# Mutational analysis of an antibody Fv designed against C. elegans R07B1.6

The starting design was an antibody Fv with no reliably defined position on its target, the uncharacterized *Caenorhabditis elegans* protein R07B1.6. All structures and shifts in binding described here came from computation, not experiment.

Target: MHLFFAHILAVSIVVRITDSCAATSGTTTTTIAPTTCTTCTTDLIGIVTGNDGDMTPTSAITADANGCSVITYTCERTPVVATDVVLITFYSDSQNPTDVGTENGVGTANVVMNCVNGQWVKEGIVINDVECQIIT

Starting design: VH: EVQLVESGGGLVQPGGSLRLSCAASGFSFDVSYMNWVRQAPGKGLEWVGQIKFKLLGYTTHYAESVKGRFTISRDDSKNSLYLQMNSLKTEDTAVYYCAREGLGAFSSIDYWGQGTTVTVSS VL: DIVMTQTPLSLSVTPGQPASISCKSSQSLLKDGRRTALNWVLQKPGQSPQRLIYEVSKRFSGVPDRFSGSGSGTDFTLKISRVEAEDVGVYYCMQNLSGYTFGQGTKLEIK

This is the structural model for those sequences.
């Protein structure tokens, strides 16, 4: 019932310990293994269109507690219409629908994915496409 | 992996009733449209009906040949789909398949169960 | 009701040779001016149906590229470029514009 409420952990921070201190000794600090948990971008996710009710979701990239990138896609009308049935579907390959999952809500829905090895991942599956649908 | 397992088939007399079940796993059942499709012996496939999910009011649609006699329902807490068949006729004799319908870009039947056999005979 | 008509209803093919199956709908399957609601399904002997092609020409995962679909409007074709023994079975076209309707099926056999 309140499934997606707890998933938006507005947590602190992109941890880039670079700056200030390293200048002193020139040694030092190990970057987190790069890299590949901070390199994901929104253009890795295609937006599916063409089905009834399709619309463009919004997105936001934040950092988790470990400094790795997290993307949240949000599906809703602007302003929110409290009676909308909202679906947000995520695909490994929208041209081959074998491994899809869906989040839903009334008025709004979202999906959260983690950056792993340069790819957006949900529940161990690389996600390449997202589809936002308002079904009224 | 997507799995659909039908059960409840059997022999029944004309005018009788039977209830089929389908156990689903490996996908988000509670936001999937579900379908029943049947196949009479030696014949082709015939769609029976569809049920939508809770946020869409569990709306159902039926083929004209079964409307008024068959009822599709689901229990999302058990990941189960049901077909209640009443006033059965000999022409309802078939293998009955549970089928998932993909959402979004793939809104078409994409996975089928193994089927359960219903025989309506005197 | 949308009627789906397949030809031929039976096809016997030498291994390695091409096969072609026609499907006609009683009305256009074009949805919203963009997508066409035509699919192909295969039922191998003794098995339940399995997905093959959606949206006229798009293969589901695991479907060999020797299968191709084409067509528009009311006329559609499934082609197998080189038939293999594992391709035997009954092929159905299926519309999903309004409910679901199947063609009569085309039985493919190896000779």
């Amino acid at each position: 019932m309140h499934l997606f409420f707890a998933h938006i952990l507005a947590v602190s921070i992109v941890v880039r310990i670079t700056d200030s201190c390293a200048a002193t000794s020139g040694t030092t600090t190990t970057t987190i293994a790069p890299t590949t948990c901070t390199t994901c971008t929104t253009d890795l996710i295609g937006i599916v269109t063409g089905n009834d009710g399709d619309m463009t979701p919004t997105s936001a990239i934040t950092a988790d507690a470990n400094g790795c990138s997290v993307i949240t896609y949000t599906c809703e009308r602007t302003p929110v219409v409290a009676t909308d049935v909202v679906l947000i579907t995520f695909y490994s390959d929208s041209q081959n629908p074998t491994d899809v999952g869906t989040e839903n809500g009334v008025g709004t829905a979202n999906v959260v994915m983690n950056c792993v090895n340069g790819q957006w991942v949900k529940e161990g599956i690389v996600i390449n496409d997202v589809e936002c649908q308002i079904i009224t | 992996e997507v799995q659909l397992v039908e059960s409840g088939g059997g022999l029944v007399q004309p005018g009788g009733s039977l209830r089929l079940s389908c156990a689903a796993s490996g996908f988000s059942f509670d936001v999937s449209y579900m379908n029943w499709v049947r196949q009479a012996p030696g014949k082709g496939l015939e769609w029976v009906g569809q049920i939508k999910f809770k946020l869409l009011g569990y709306t159902t649609h039926y083929a004209e040949s079964v409307k008024g006699r068959f009822t599709i329902s689901r229990d999302d807490s058990k990941n189960s789909l049901y077909l209640q068949m009443n006033s059965l006729k000999t022409e309802d004799t078939a293998v009955y398949y549970c089928a998932r319908e993909g959402l979004g870009a793939f809104s078409s039947i994409d996975y089928w169960g193994q089927g359960t056999t219903v025989t309506v005979s005197s | 009701d949308i009627v789906m008509t397949q030809t031929p209803l039976s096809l016997s093919v030498t291994p390695g040779q091409p096969a072609s199956i026609s499907c006609k709908s009683s009305q256009s399957l074009l949805k919203d001016g963009r997508r066409t609601a035509l699919n192909w399904v295969l039922q191998k002997p003794g098995q339940s149906p399995q997905r093959l092609i959606y949206e006229v020409s798009k293969r589901f995962s695991g479907v060999p590229d020797r299968f191709s679909g084409s067509g528009s409007g009311t006329d559609f074709t499934l082609k197998i470029s080189r038939v293999e023994a594992e391709d035997v079975g009954v092929y159905y076209c299926m519309q999903n514009l309004s409910g679901y309707t199947f063609g009569q099926g085309t039985k493919l056999e190896i000779k």

Binder residues are marked HC (heavy chain) or LC (light chain), and unmarked residues belong to the target. Numbering is sequential along each chain. Each variant was made from the best design at that point, called the parent.

## 1. HC F53→V

HC F53 lay in CDR-H2, with no assignable contacts in the unsettled starting complex. The variant was predicted to bind more weakly. Its placement was also uncertain, leaving the cost of removing the ring unexplained.

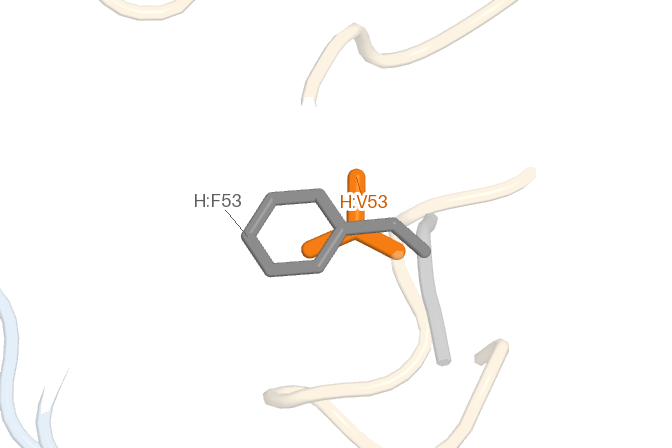
HC F53→V, with the parent overlaid on the variant's pose, the old side chain gray and the new one orange; target residues, blue in close-ups, are too distant to appear. These views use one predicted model apiece and draw its polar contacts as dashes; a bond that most other predictions lack is treated as absent in the text.

## 2. HC V31→Q + LC R34→H

Neither HC V31 in CDR-H1 nor LC R34 in CDR-L1 had identifiable partners. Computed binding went down. The Fv still lacked a dependable pose, so no structural reason could be given.

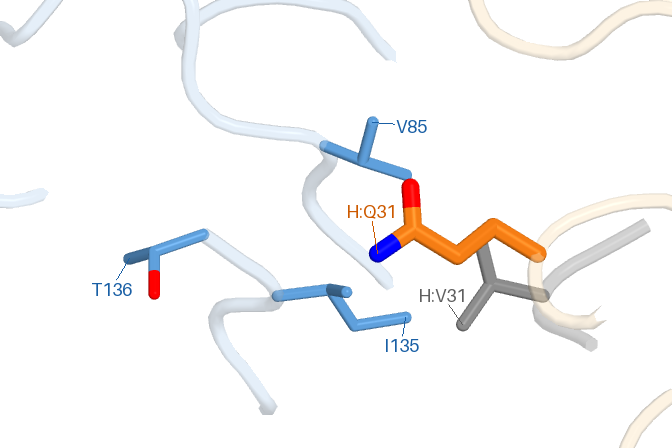
HC V31→Q with target V85, I135 and T136, the parent overlaid on the variant's pose.

## 3. HC L103→H

Histidine replaced a CDR-H3 leucine whose contacts were undefined. This variant was predicted to bind more tightly and became the parent. The Fv now adopted a defined pose, with HC H103 against L87. A ring that is both flat and polar may suit this spot, where a leucine lies among threonine and glutamine side chains.

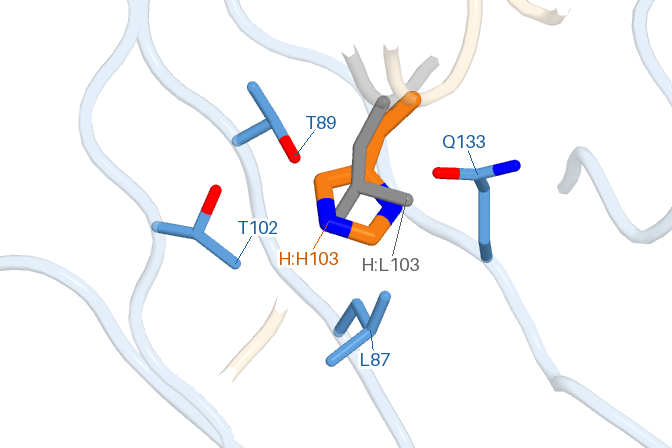
HC L103→H with target L87, T89, T102 and Q133.

## 4. HC L55→F + LC R35→T

HC L55 in CDR-H2 rested against V85 and N104, while LC R35 in CDR-L1 contacted G50 and hydrogen-bonded to N51. The pair was computed to be unfavorable, and the pose became uncertain. Crowding by the larger ring or loss of the arginine's reach could have been responsible.

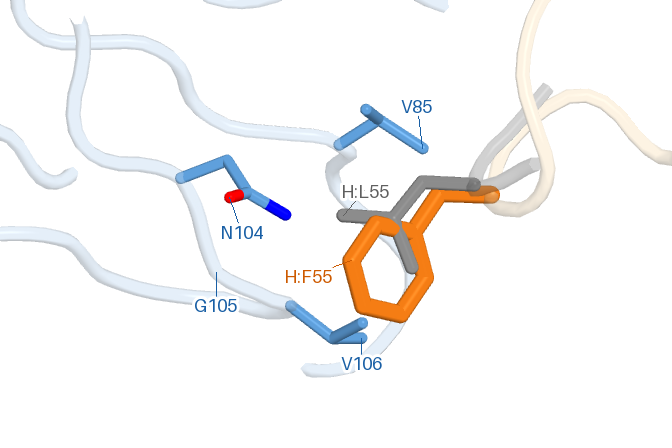
HC L55→F with target V85, N104, G105 and V106.

## 5. HC R100→V + HC A105→N + LC R35→Q

In CDR-H3, HC R100 grazed P97, and HC A105 lay against Y91 with backbone hydrogen bonds to Y91 and E131. LC R35 engaged G50 and N51. Computed binding went down sharply, and no reliable pose remained. Removing two positive charges near an acidic surface may have contributed, although no mutation was isolated.

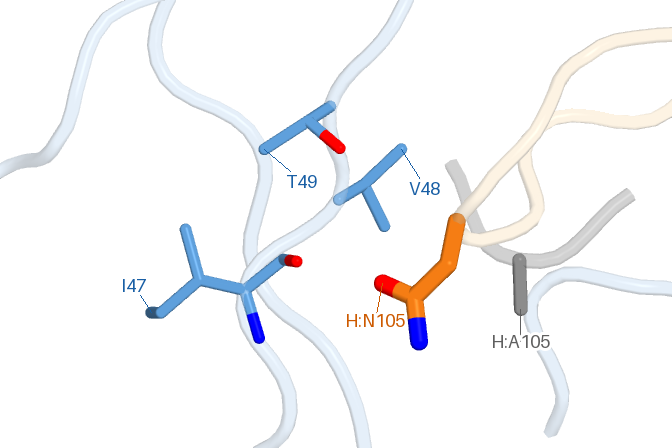
HC A105→N with target I47, V48 and T49, the parent overlaid on the variant's pose.

## 6. HC A105→E

Here only the alanine contacting Y91 and E131 was replaced. The variant was predicted to bind far more weakly and could not be placed with confidence. A carboxylate at this position was probably repelled by E131 and nearby D129.

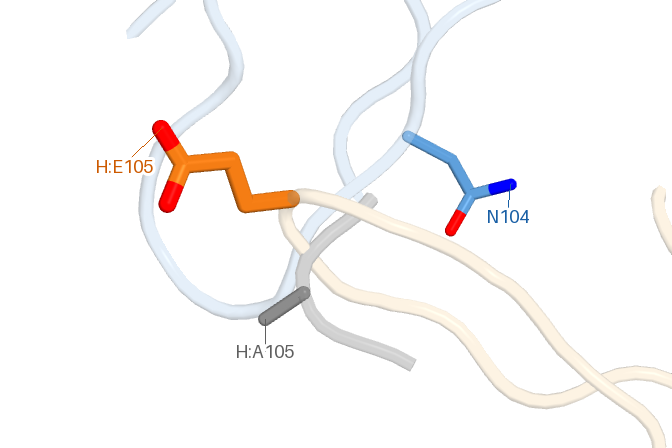
HC A105→E with target N104, the parent overlaid on the variant's pose.

## 7. HC S28→T + LC D32→N

HC S28 in CDR-H1 brushed T102, and LC D32 in CDR-L1 sat near the similarly charged D52. Computed binding was essentially unchanged, and the parent was retained. HC T28 lightly touched G101 and T102, while LC N32 hydrogen-bonded to D52. Relief of repulsion and extra packing by HC V31 and HC L55 may have been offset by a lost backbone hydrogen bond from HC G104 to N51.

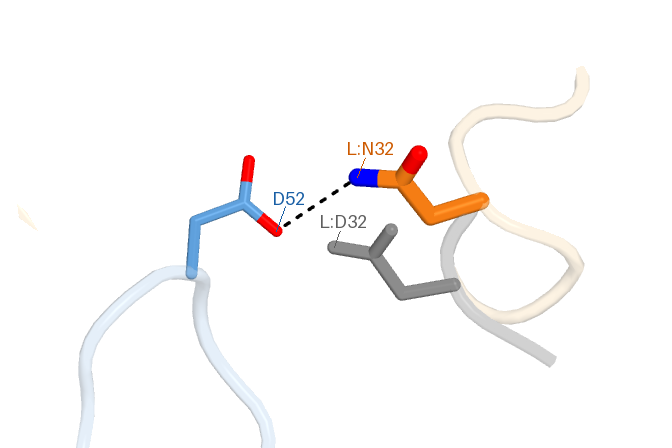
LC D32→N with target D52.

## 8. HC A105→R + HC D110→N + LC R35→K

HC A105 contacted Y91 and E131, HC D110 in CDR-H3 just reached P97, and LC R35 engaged G50 and N51. Computed binding went up markedly, and all three mutations were carried forward.

HC R105 kept both backbone hydrogen bonds and stretched across V48, Y91 and P97. HC N110 and LC K35 made only glancing contact with D99 and N51, respectively. Elsewhere, HC R100 gained a salt bridge to D99, and HC L55 reached G105 and V106. The arginine's long stem and a more positive CDR-H3 plausibly suited this partly nonpolar, partly acidic surface, but the contributions were not separated here.

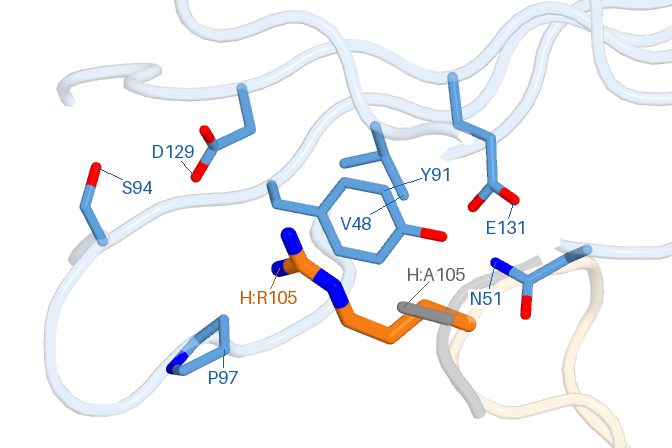
HC A105→R with target V48, N51, Y91, S94, P97, D129 and E131.

## 9. HC F106→K + HC N110→H

HC F106 in CDR-H3 covered Y91, P97, T98 and D99, whereas HC N110 scarcely met D99. The combination was computed to be strongly unfavorable. HC K106 formed a salt bridge with D99 but left Y91 and T98, and HC H110 had no consistent partner. HC R105 also lost its packing against Y91. The added charge pair apparently could not make up for uncovering the tyrosine.

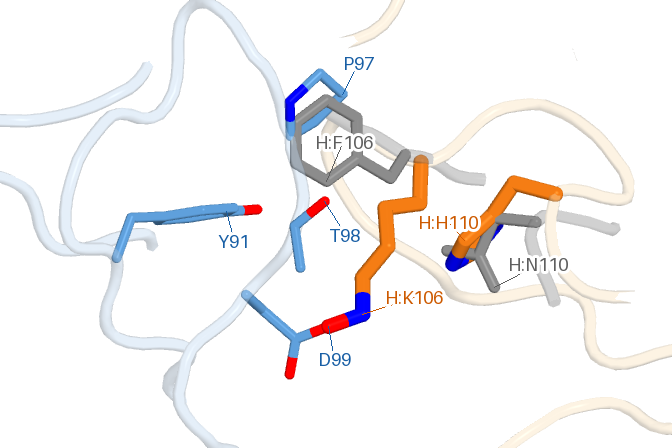
HC F106→K + HC N110→H with target Y91, P97, T98 and D99.

## 10. HC V31→F + HC L55→Y + HC R105→A

HC V31 touched T102 and N104, HC L55 lay along V85 and N104 to V106, and HC R105 spanned V48, Y91 and P97. The variant was predicted to bind much more weakly.

The pose shifted. HC F31 added L87, HC Y55 hydrogen-bonded to N104 but lost G105 and V106, and HC A105 no longer reached P97. HC F53 and HC L56 left V85, and HC H103 left L87. The larger rings may have displaced their neighbors, compounding the loss of the arginine.

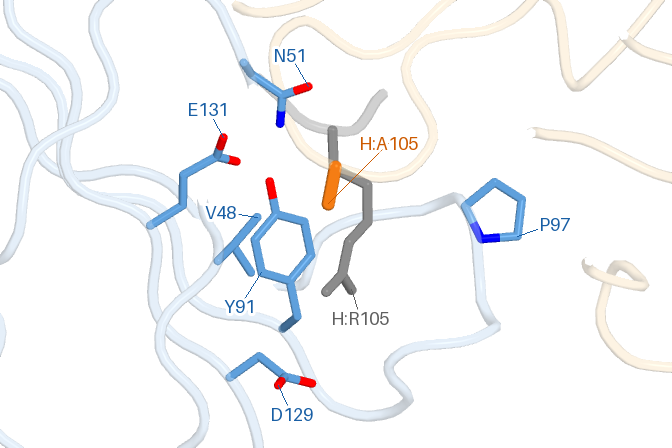
HC R105→A with target V48, N51, Y91, P97, D129 and E131.

## 11. HC S28→T + HC F106→L

HC S28 skimmed G101 and T102, and HC F106 covered Y91 and P97 to D99. Computed binding went up slightly, making this variant the parent. HC T28 settled against G101 and hydrogen-bonded to the T102 backbone. HC L106 retained all of the phenylalanine's partners, suggesting that an aromatic ring was unnecessary. HC R105 now reached D129, and HC H103 took over its backbone hydrogen bond to Y91. Either mutation could have supplied the small gain.

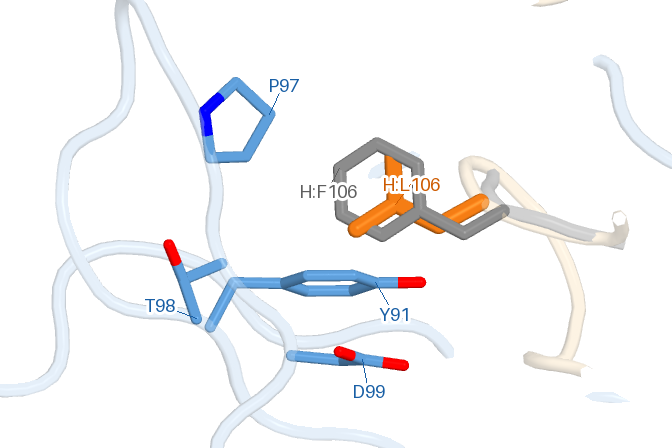
HC F106→L with target Y91, P97, T98 and D99.

## 12. HC R105→A

In the parent, HC R105 lay across V48, Y91 and P97, with a salt bridge to D129 and a backbone hydrogen bond to E131. Truncating it was computed to be unfavorable. Alanine touched Y91 and made backbone bonds to Y91 and E131, but lost V48, P97 and D129. A new salt bridge between LC R34 and D52 did not compensate. This single mutation isolated a benefit of the arginine, probably from both its length and its charge.

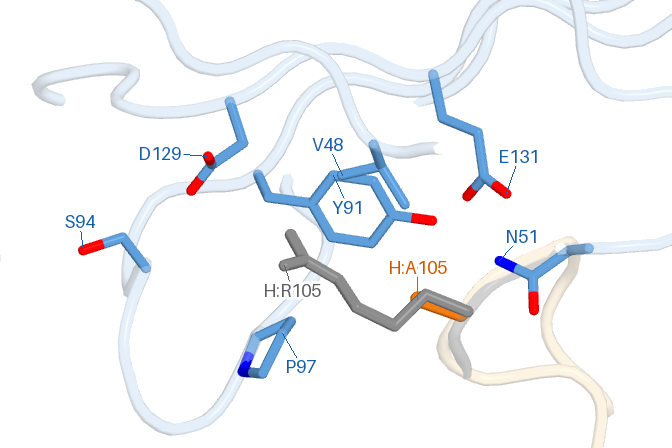
HC R105→A with target V48, N51, Y91, S94, P97, D129 and E131.

## 13. HC H103→F + HC R105→A + LC S98→N

HC H103 contacted L87 and, through its backbone, Y91. HC R105 occupied the site beside D129, and LC S98 in CDR-L3 had no stable contact. The variant was predicted to bind more weakly. HC F103 met L87 and T102 but lost the Y91 bond, HC A105 lacked the salt bridge, and LC N98 remained unengaged. Since HC R105→A alone gave a similar outcome, the effect of phenylalanine was unresolved.

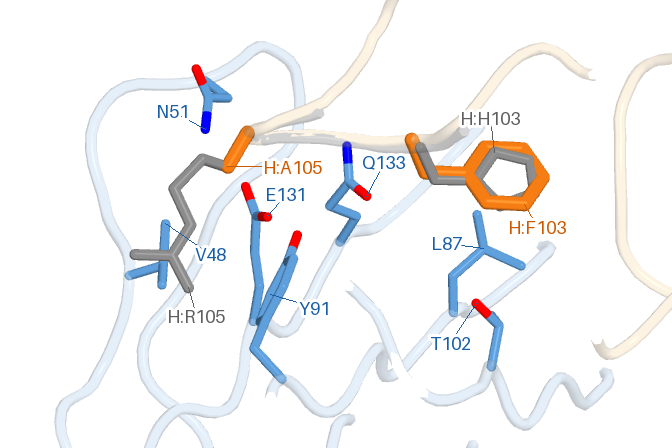
HC H103→F + HC R105→A with target V48, N51, L87, Y91, T102, E131 and Q133.

## 14. HC G102→H + HC R105→I + LC E55→Y

HC G102 in CDR-H3 and LC E55 in CDR-L2 made marginal contact with D99 and N51, respectively, while HC R105 paired with D129. Computed binding went down steeply. In a shifted pose, HC H102 met Y91, HC I105 contacted V48, N51, Y91 and E131, and LC Y55 hydrogen-bonded to N51. These contacts probably failed to offset the lost salt bridge and reduced CDR-H2 packing at V85, G105 and V106.

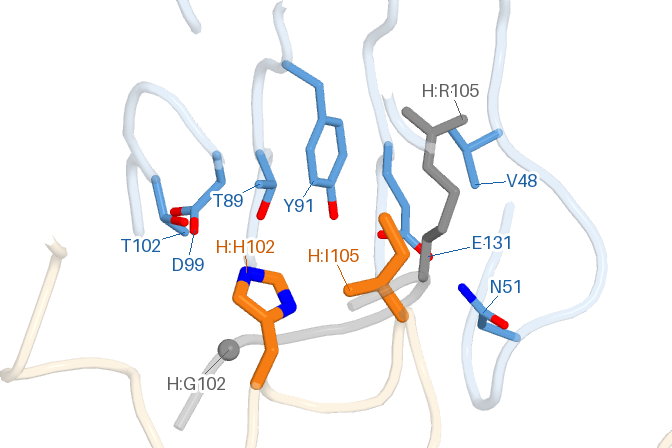
HC G102→H + HC R105→I with target V48, N51, T89, Y91, D99, T102 and E131.

## 15. HC L56→I + HC L106→W

HC L56 in CDR-H2 bridged V85 and I135, and HC L106 covered Y91 and P97 to D99. Together the mutations were computed to be highly unfavorable. HC I56 lost I135, whereas HC W106 kept the same partners. HC F53 left V85, and HC L55 left G105 and V106. Either isoleucine's branching or tryptophan's bulk may have unseated CDR-H2.

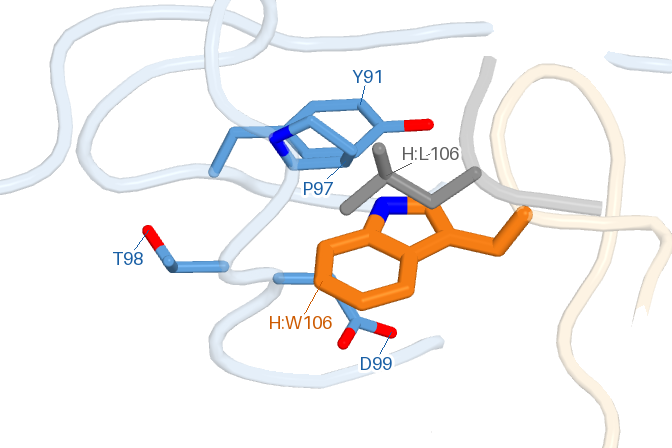
HC L106→W with target Y91, P97, T98 and D99.

## 16. HC V31→T + HC R105→M

HC V31 rested on T102 and N104, and HC R105 combined nonpolar contacts with its D129 salt bridge. This variant was predicted to bind more weakly. HC T31 kept its partners and added a hydrogen bond to the T102 backbone. HC M105 preserved contact with V48, Y91 and P97 but not D129. This suggested that length without charge was insufficient, although a cost from the threonine could not be excluded.

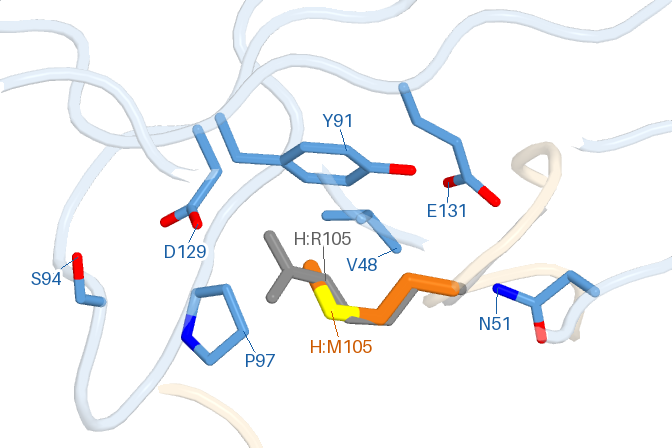
HC R105→M with target V48, N51, Y91, S94, P97, D129 and E131.

## Final design and interface preferences

Variant 11 was the best design and was predicted to bind far more tightly than the start. It carried HC S28→T + HC L103→H + HC A105→R + HC F106→L + HC D110→N + LC R35→K.

Final design: VH: EVQLVESGGGLVQPGGSLRLSCAASGFTFDVSYMNWVRQAPGKGLEWVGQIKFKLLGYTTHYAESVKGRFTISRDDSKNSLYLQMNSLKTEDTAVYYCAREGHGRLSSINYWGQGTTVTVSS VL: DIVMTQTPLSLSVTPGQPASISCKSSQSLLKDGRKTALNWVLQKPGQSPQRLIYEVSKRFSGVPDRFSGSGSGTDFTLKISRVEAEDVGVYYCMQNLSGYTFGQGTKLEIK

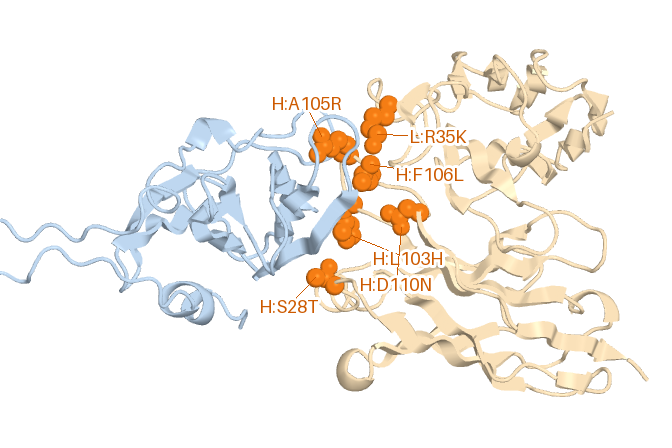
The final complex, with the target pale blue, the binder pale orange and side chains that differ from the start as orange spheres.

The predictions favored a positively charged CDR-H3 covering Y91 and reaching the surrounding acids. Single mutations supported histidine over leucine at HC 103, beside L87, and arginine over alanine at HC 105, where the side chain crossed nonpolar surface to pair with D129. HC R100 paired with D99, leucine or phenylalanine suited HC 106, and the loop's backbone hydrogen-bonded to Y91, E131 and Q133.

A second, largely hydrophobic patch placed HC F53, HC L55 and HC L56 around V85, with HC T28 and HC V31 along the strand bearing T102. The light chain supplied mostly polar contacts, including LC K31 with D52 and LC K35 with N51.

The predictions disfavored an acidic or small side chain at HC 105 and valine at HC 53. On the weaker evidence of combined mutations, they also disfavored lysine or tryptophan at HC 106 and aromatic rings at HC 55. New hydrogen bonds or salt bridges generally did not improve computed binding when packing around V85 or Y91 was sacrificed.